# Fitting a Nanobody to an Aromatic Patch with a Charged Rim

A surface that mixes exposed phenylalanines with charged side chains poses two chemical problems: a binder must shield the rings from water, and it must compensate the polar groups it covers along with them. The largely helical site on this HMA domain-containing protein from Kriegella is such a surface.

Target sequence: MVEVYRTNIRDERQADFLVKRLQEKYPTYKINFDLEDCDNILRVEGKELSAQTEHICGILEDFGFKAIILEDIPNEVSNGIE

Starting nanobody: QVQLQESGGGLVQAGGSLRLSCAASGTISDDDDIGWYRQAPGKQREWVAGIFEGDMLNYADFVKGRFTISRDNAKNTVFLQMNSLKPEDTAVYYCNRVDGTSGYRLGPWGKGTQVTVSS

Predicted starting complex, target first:
């Protein structure tokens, strides 16, 4: 299972620091940033990942960063636009 | 068990400066991640600045450029130099170790140090 987060991480040093801290907590997860994306994407892959979303966001917030999960299910099937 | 003590707050006019201190009761090292937070009356506690792995810095957007965080290991102290203070900076300021494994629990918190900026 993969979850993707929008973050305000600014550079590779910050990203590498956070990957290290997240990997210490989740040693079996695959964790990386994509800073080429303008949203400074955090990707996390692992088992039971949906149960960990708030904790992962909380870890980044402990260090003064922001993370918002990007939902996998689009809302375009919703008829609320009209 | 290392305890952190905030000091250096006070009353200052807008445009003025203060230097806050976060003093440890024991030895702190470059491996200790230290953060400053603030809480104004009726508001949630918010991030201000941090120094991680000895020299990696993270400033909140609203204070970047006006505040500088630094560490003096000989004094077992982390400093927050605050320049160009605004009335909006009025708050109780706290420092704490950043664990990074709690996810939503930083604590326990100290008493903090009051910063009051008058116009």
């Amino acid at each position: 299972m993969v979850e993707v987060y929008r973050t305000n991480i600014r550079d590779e040093r910050q990203a590498d620091f956070l990957v290290k801290r997240l990997q210490e907590k989740y040693p079996t997860y695959k964790i990386n940033f994509d800073l080429e994306d303008c949203d400074n994407i955090l990707r996390v892959e692992g088992k039971e990942l949906s149960a960990q979303t708030e904790h992962i966001c909380g870890i980044l917030e402990d260090f003064g960063f922001k993370a918002i999960i990007l939902e996998d299910i689009p809302n375009e099937v919703s008829n609320g636009i009209e | 068990q290392v305890q952190l003590q905030e000091s250096g707050g006070g009353l200052v006019q807008a445009g003025g400066s203060l230097r806050l201190s976060c003093a440890a009761s024991g030895t702190i090292s470059d491996d200790d991640d230290i953060g400053w937070y603030r809480q104004a009356p009726g508001k949630q506690r918010e991030w201000v600045a941090g120094i991680f792995e000895g020299d990696m810095l993270n400033y909140a957007d609203f204070v970047k450029g006006r505040f500088t965080i630094s560490r003096d290991n000989a004094k077992n102290t982390v400093f927050l130099q605050m320049n160009s203070l605004k009335p909006e900076d009025t708050a109780v300021y706290y420092c704490n170790r950043v664990d990074g494994t709690s996810g939503y629990r930083l604590g326990p918190w100290g008493k903090g140090t009051q910063v009051t900026v008058s116009s």

All structures here are computed, and every statement about binding is a prediction rather than a measurement. At each step, a script makes substitutions in the working design, the best so far, and the variant is compared with it. Numbering is sequential along each chain, and residues belong to the nanobody unless marked as the target's.

## 1. D55→N + N58→Y

In CDR2, D55 forms a salt bridge with target R13, while N58 hydrogen-bonds to the backbone of target F63 and G64 and rests against target F65. The variant is predicted to bind more weakly. N55 has no stable partner and Y58 lies against target Q14, so either set of lost polar contacts could be responsible.

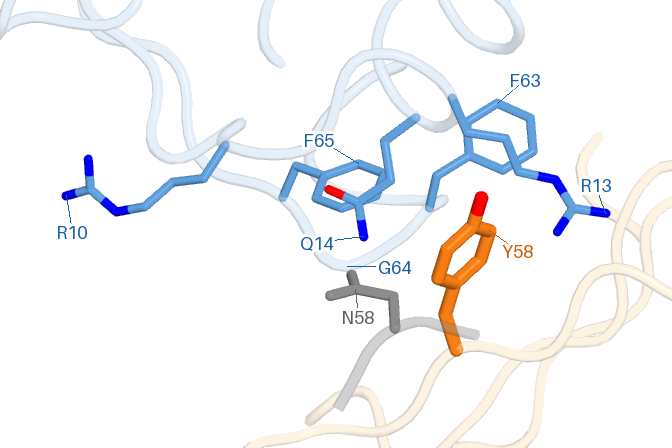
N58→Y, old side chain gray and new orange, with target R10, R13, Q14 and F63–F65 in blue. In every panel, a dashed line is a polar contact in that particular model; some don't hold up in repeat predictions, and the text doesn't count them.

## 2. T101→N

The backbone of T101, in CDR3, hydrogen-bonds to target H55. Predicted binding is essentially unchanged. N101 bonds to target K25 and D62 instead, apparently an even exchange.

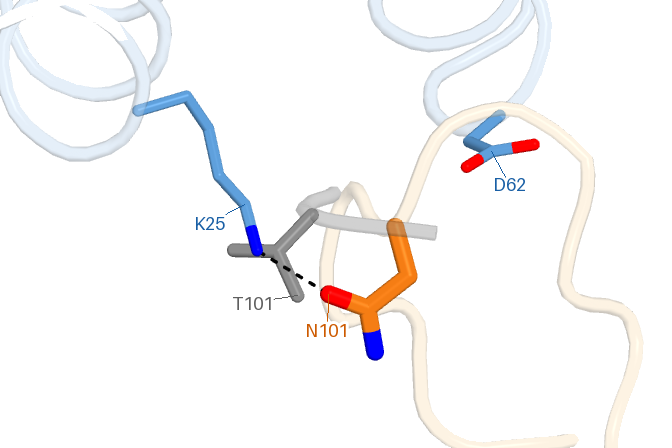
T101→N with target K25 and D62.

## 3. M56→F + Y104→G

M56 in CDR2 lies across target R13, Q14 and F17, and Y104 in CDR3 touches target H55. Together, the substitutions are predicted to destabilize the complex. F56 additionally reaches target F65, whereas G104 only grazes the surface. The cost may come from removing one ring or accommodating the other.

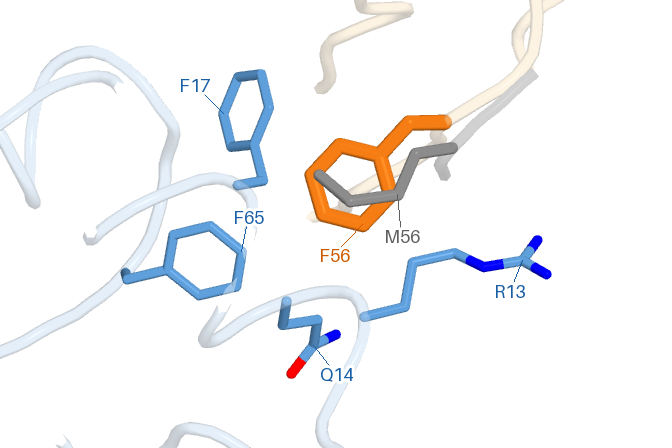
M56→F with target R13, Q14, F17 and F65.

## 4. L106→I

L106 in CDR3 rests against target D62. The substitution is predicted to be neutral. I106 loses that contact, but new hydrogen bonds from T101 and S102 may compensate.

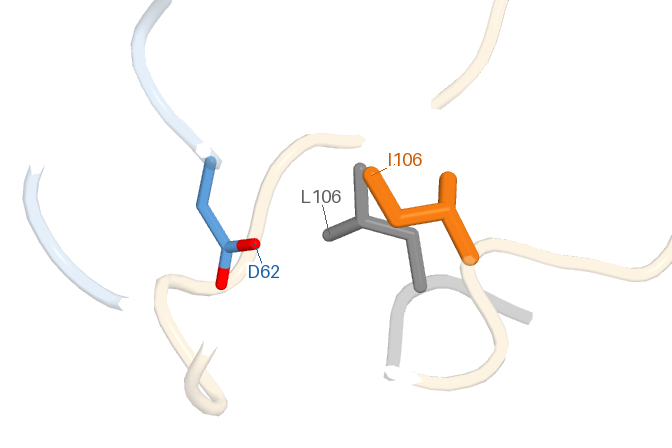
L106→I with target D62.

## 5. F52→I + D55→Y

F52 in CDR2 meets target F17 and F63, and D55 pairs with target R13. Weaker binding is predicted. I52 still touches both phenylalanines, while Y55 scarcely reaches the arginine. Loss of the salt bridge, of aromatic packing, or of both is a plausible cause.

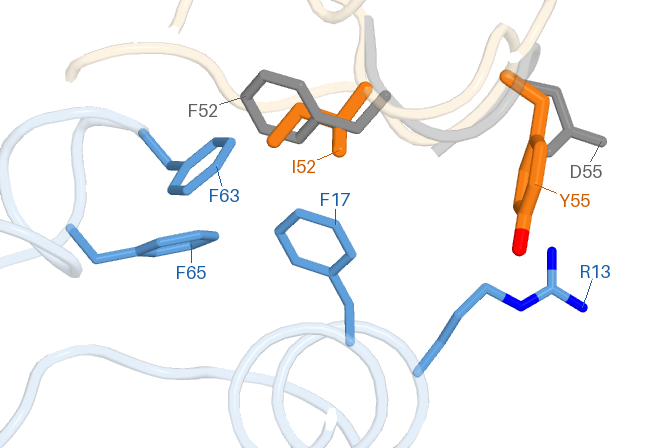
F52→I + D55→Y with target R13, F17, F63 and F65.

## 6. V98→F

V98 in CDR3 contacts target D62 and F63. The complex is predicted to be about as stable as before. F98 keeps the same partners, suggesting that extra bulk adds little here.

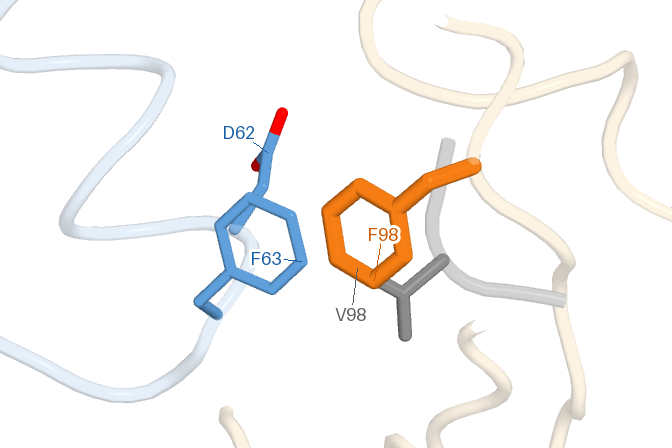
V98→F with target D62 and F63.

## 7. G103→A

G103 in CDR3 makes backbone hydrogen bonds to target I59 and D62. Predicted binding holds level. A103 trades these for contact with target H55, which suggests that the bonds are replaceable.

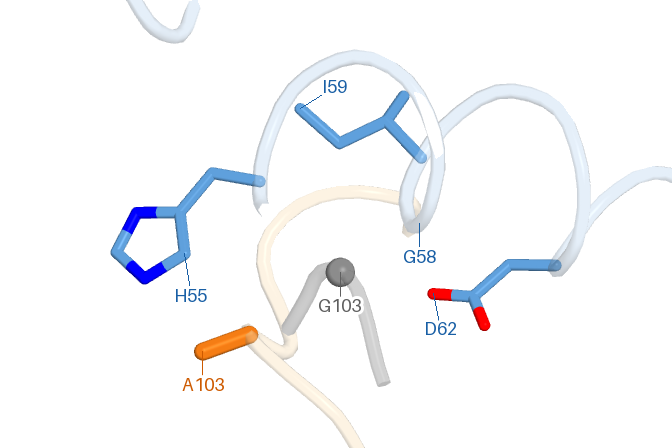
G103→A with target H55, G58, I59 and D62.

## 8. M56→Y + G103→S

M56 covers target R13, Q14 and F17, while G103 bonds to target I59 and D62. This pair is predicted to destabilize the complex severely. The variant cannot be placed reliably on the target, so no contacts are available to explain the loss.

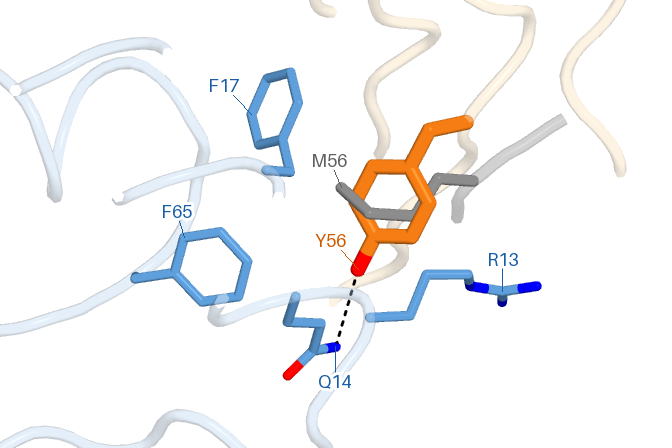
M56→Y with target R13, Q14, F17 and F65.

## 9. N58→D

N58 bonds to the backbone of target F63 and G64, beside target F65. The variant is predicted to bind far more weakly, and its pose is uncertain. Aspartate has nearly the shape of asparagine but lacks its hydrogen-bond donor, and probably presents a negative charge to backbone carbonyls.

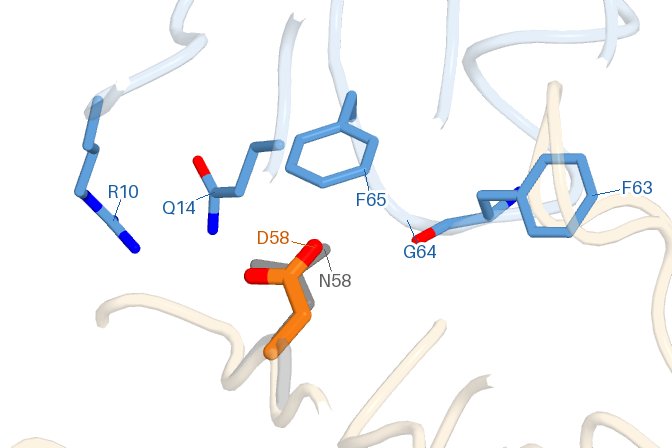
N58→D superimposed on the earlier pose, with target R10, Q14 and F63–F65.

## 10. D99→E

D99 in CDR3 only brushes target F63. No appreciable change in binding is predicted. E99 finds no lasting partner, consistent with a peripheral position.

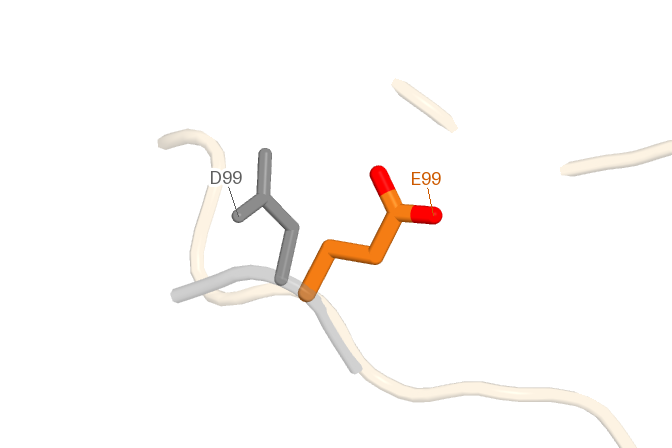
D99→E, with no target residue near enough to draw.

## 11. L106→F

L106 leans on target D62. Predicted stability stays about the same. F106 makes no steady contact, but T101 and S102 gain some, so the loop seems able to adjust.

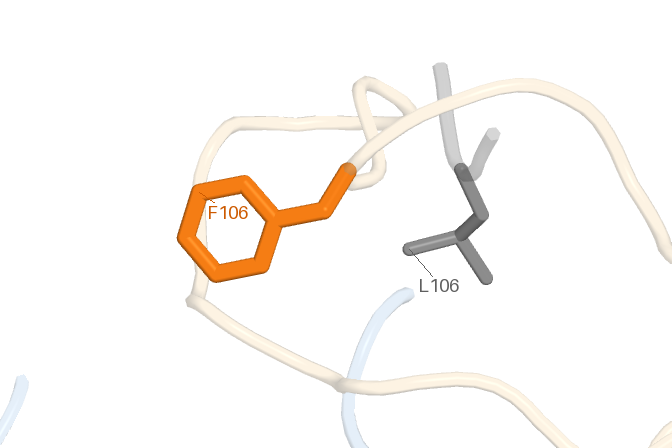
L106→F, the old binder overlaid on the new pose, with no target residue in range.

## 12. G103→S

G103 bonds through its backbone to target I59 and D62. Serine alone leaves predicted binding much as it was, although it has no persistent contact. The large loss in step 8 therefore probably reflects Y56, by itself or in combination with S103.

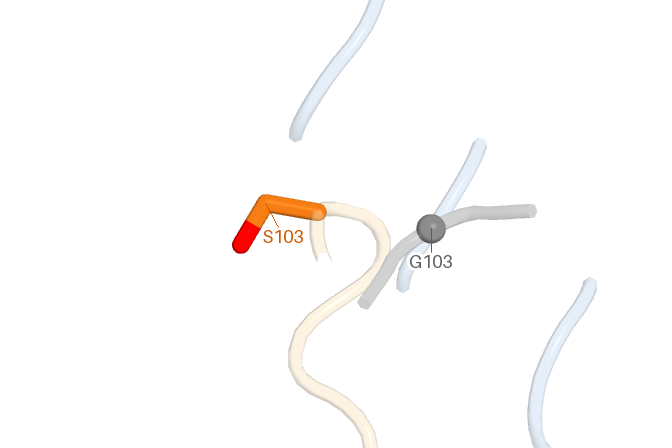
G103→S, the old binder overlaid on the new pose, with no target residue nearby.

## 13. G100→N + S102→T

Both CDR3 residues skim the surface, G100 near target I59, D62 and F63, and S102 near target H55 and D62. The pair is predicted to stabilize the complex and enters the working design, unchanged until now. Neither new residue holds a contact, though Y104 gains one with target I59. The effect may be indirect, through loop shape, and cannot be assigned to either substitution.

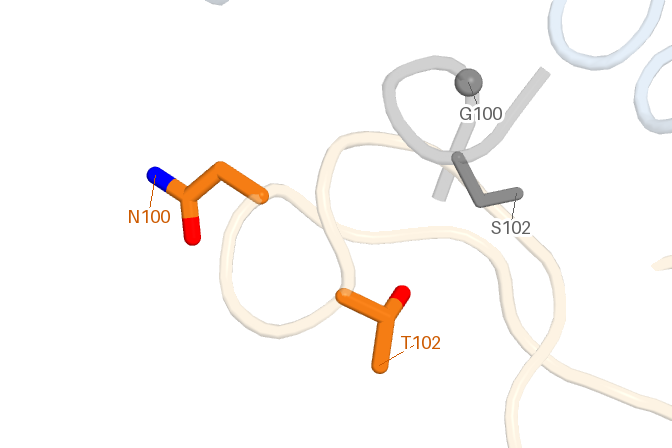
G100→N + S102→T, the old binder overlaid on the new pose, with no target residue in range.

## 14. D33→E

D33 in CDR1 forms a salt bridge with target R21 and touches target F17 and F63. Much weaker binding is predicted. E33 keeps all but the contact with target F63, a small change that does not fully explain the penalty. The extra methylene may fit poorly here.

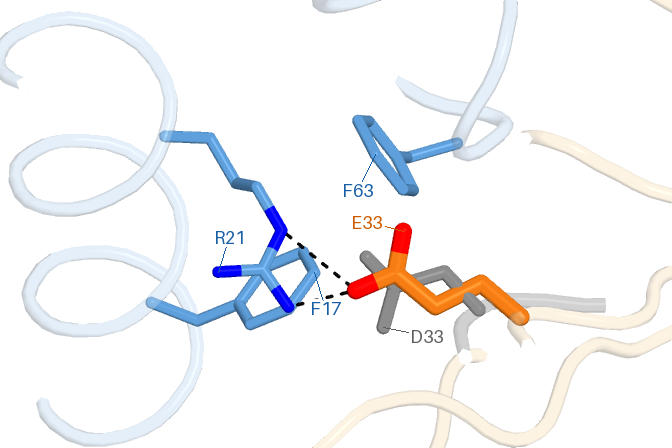
D33→E with target F17, R21 and F63.

## 15. M56→I

In the working design, M56 contacts target Q14 and F17. The variant is predicted to bind more tightly and is carried forward. I56 also reaches target R13, F52 gains target F65, and the L57 backbone bonds to target Q14. A compact, branched side chain may seat CDR2 better than methionine or the larger rings tried earlier.

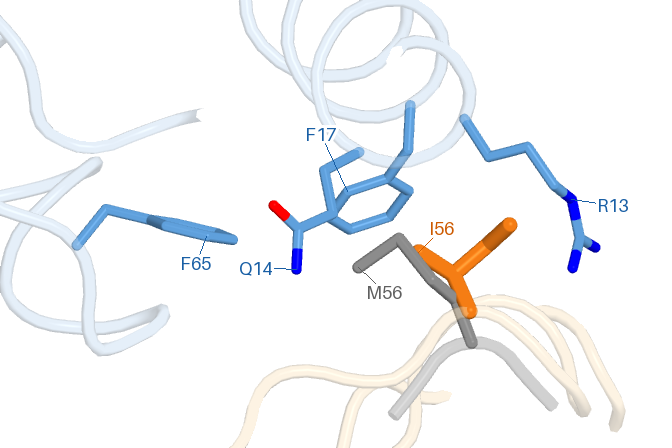
M56→I with target R13, Q14, F17 and F65.

## 16. N58→H + V98→P

N58 engages target F63, G64 and F65, and V98 touches target D62 and F63. These substitutions are predicted to stabilize the complex, and both are kept. H58 bonds to the backbone of target G64 and lies against target G64 and F65, while P98 retains target F63. Histidine can donate a hydrogen bond, unlike aspartate, and is smaller than tyrosine, while proline may stiffen CDR3. Their contributions are not separated.

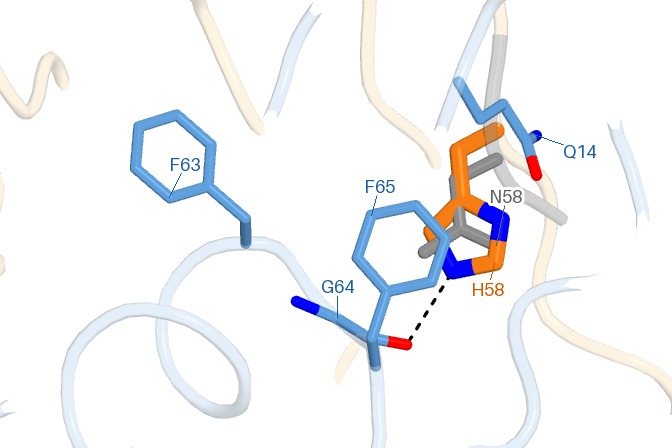
N58→H with target Q14 and F63–F65.

## 17. F52→M + R105→T

F52 now touches target F17, F63 and F65. R105 in CDR3 runs along target H55, G58 and I59 and forms a salt bridge with target D62. The variant is predicted to bind more weakly. M52 loses target F65 and T105 only grazes target D62, so reduced packing and the missing charge pair may both matter.

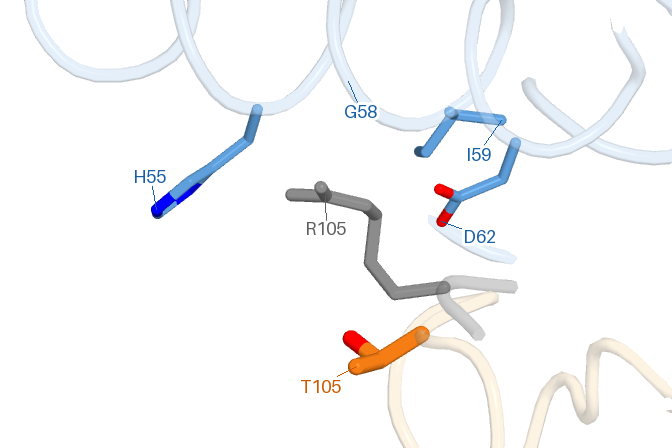
R105→T with target H55, G58, I59 and D62.

## 18. F52→E + L106→H

F52 sits against the three target phenylalanines, and L106 both touches target D62 and bonds to it through the backbone. The pair is predicted to destabilize the complex greatly, and no dependable pose emerges. Since position 106 tolerates other substitutions, a carboxylate among aromatic rings is the likelier cause, though it is not tested alone.

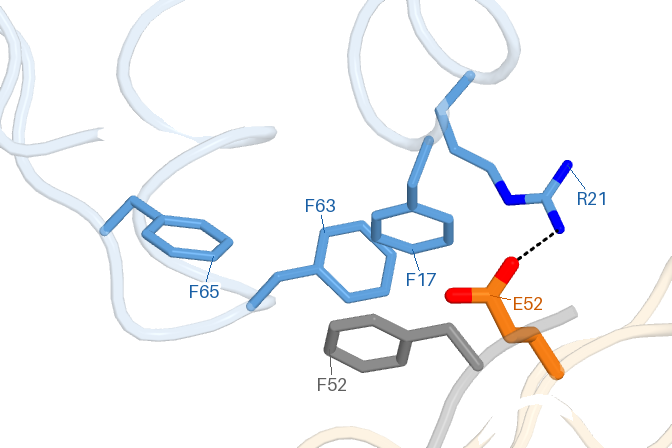
F52→E with target F17, R21, F63 and F65.

## The resulting design and what the site favors

The best design is that of step 16. It carries M56→I + N58→H + V98→P + G100→N + S102→T and is predicted to bind far more tightly than the start, with a confidently modelled interface.

Final nanobody: QVQLQESGGGLVQAGGSLRLSCAASGTISDDDDIGWYRQAPGKQREWVAGIFEGDILHYADFVKGRFTISRDNAKNTVFLQMNSLKPEDTAVYYCNRPDNTTGYRLGPWGKGTQVTVSS

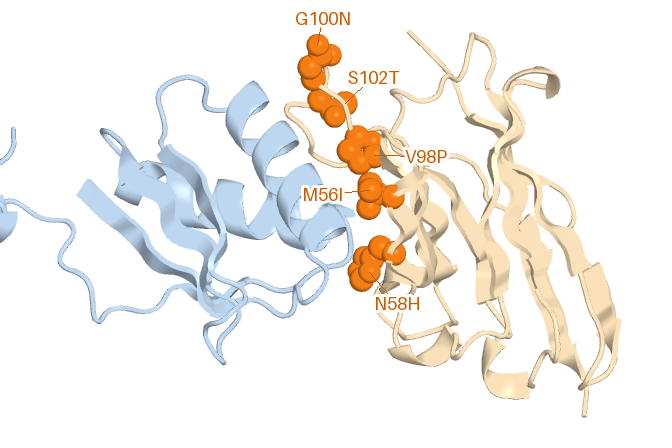
The final complex, target pale blue and binder pale orange, with side chains changed from the start as orange spheres.

The predictions favor a hydrophobic cover for target F17, F63 and F65, supplied by framework W47, aromatic F52, compact I56 and P98. Alongside it, the target backbone at D62 and G64 takes hydrogen bonds from framework Y37 and a modestly sized donor at position 58.

Around this core, the favored design matches charges: a short D33 against target R21, E53 against target K20 and R21, and R105 against target D62. Much of the remaining CDR3 tolerates substitution and may contribute through its shape.

The predictions argue most clearly against lengthening D33 or placing aspartate at 58. With less certainty, because the evidence comes from paired substitutions, they also disfavor large rings at 56, tyrosine at 58, replacing F52 (especially with an acid), and removing the charges of D55 or R105.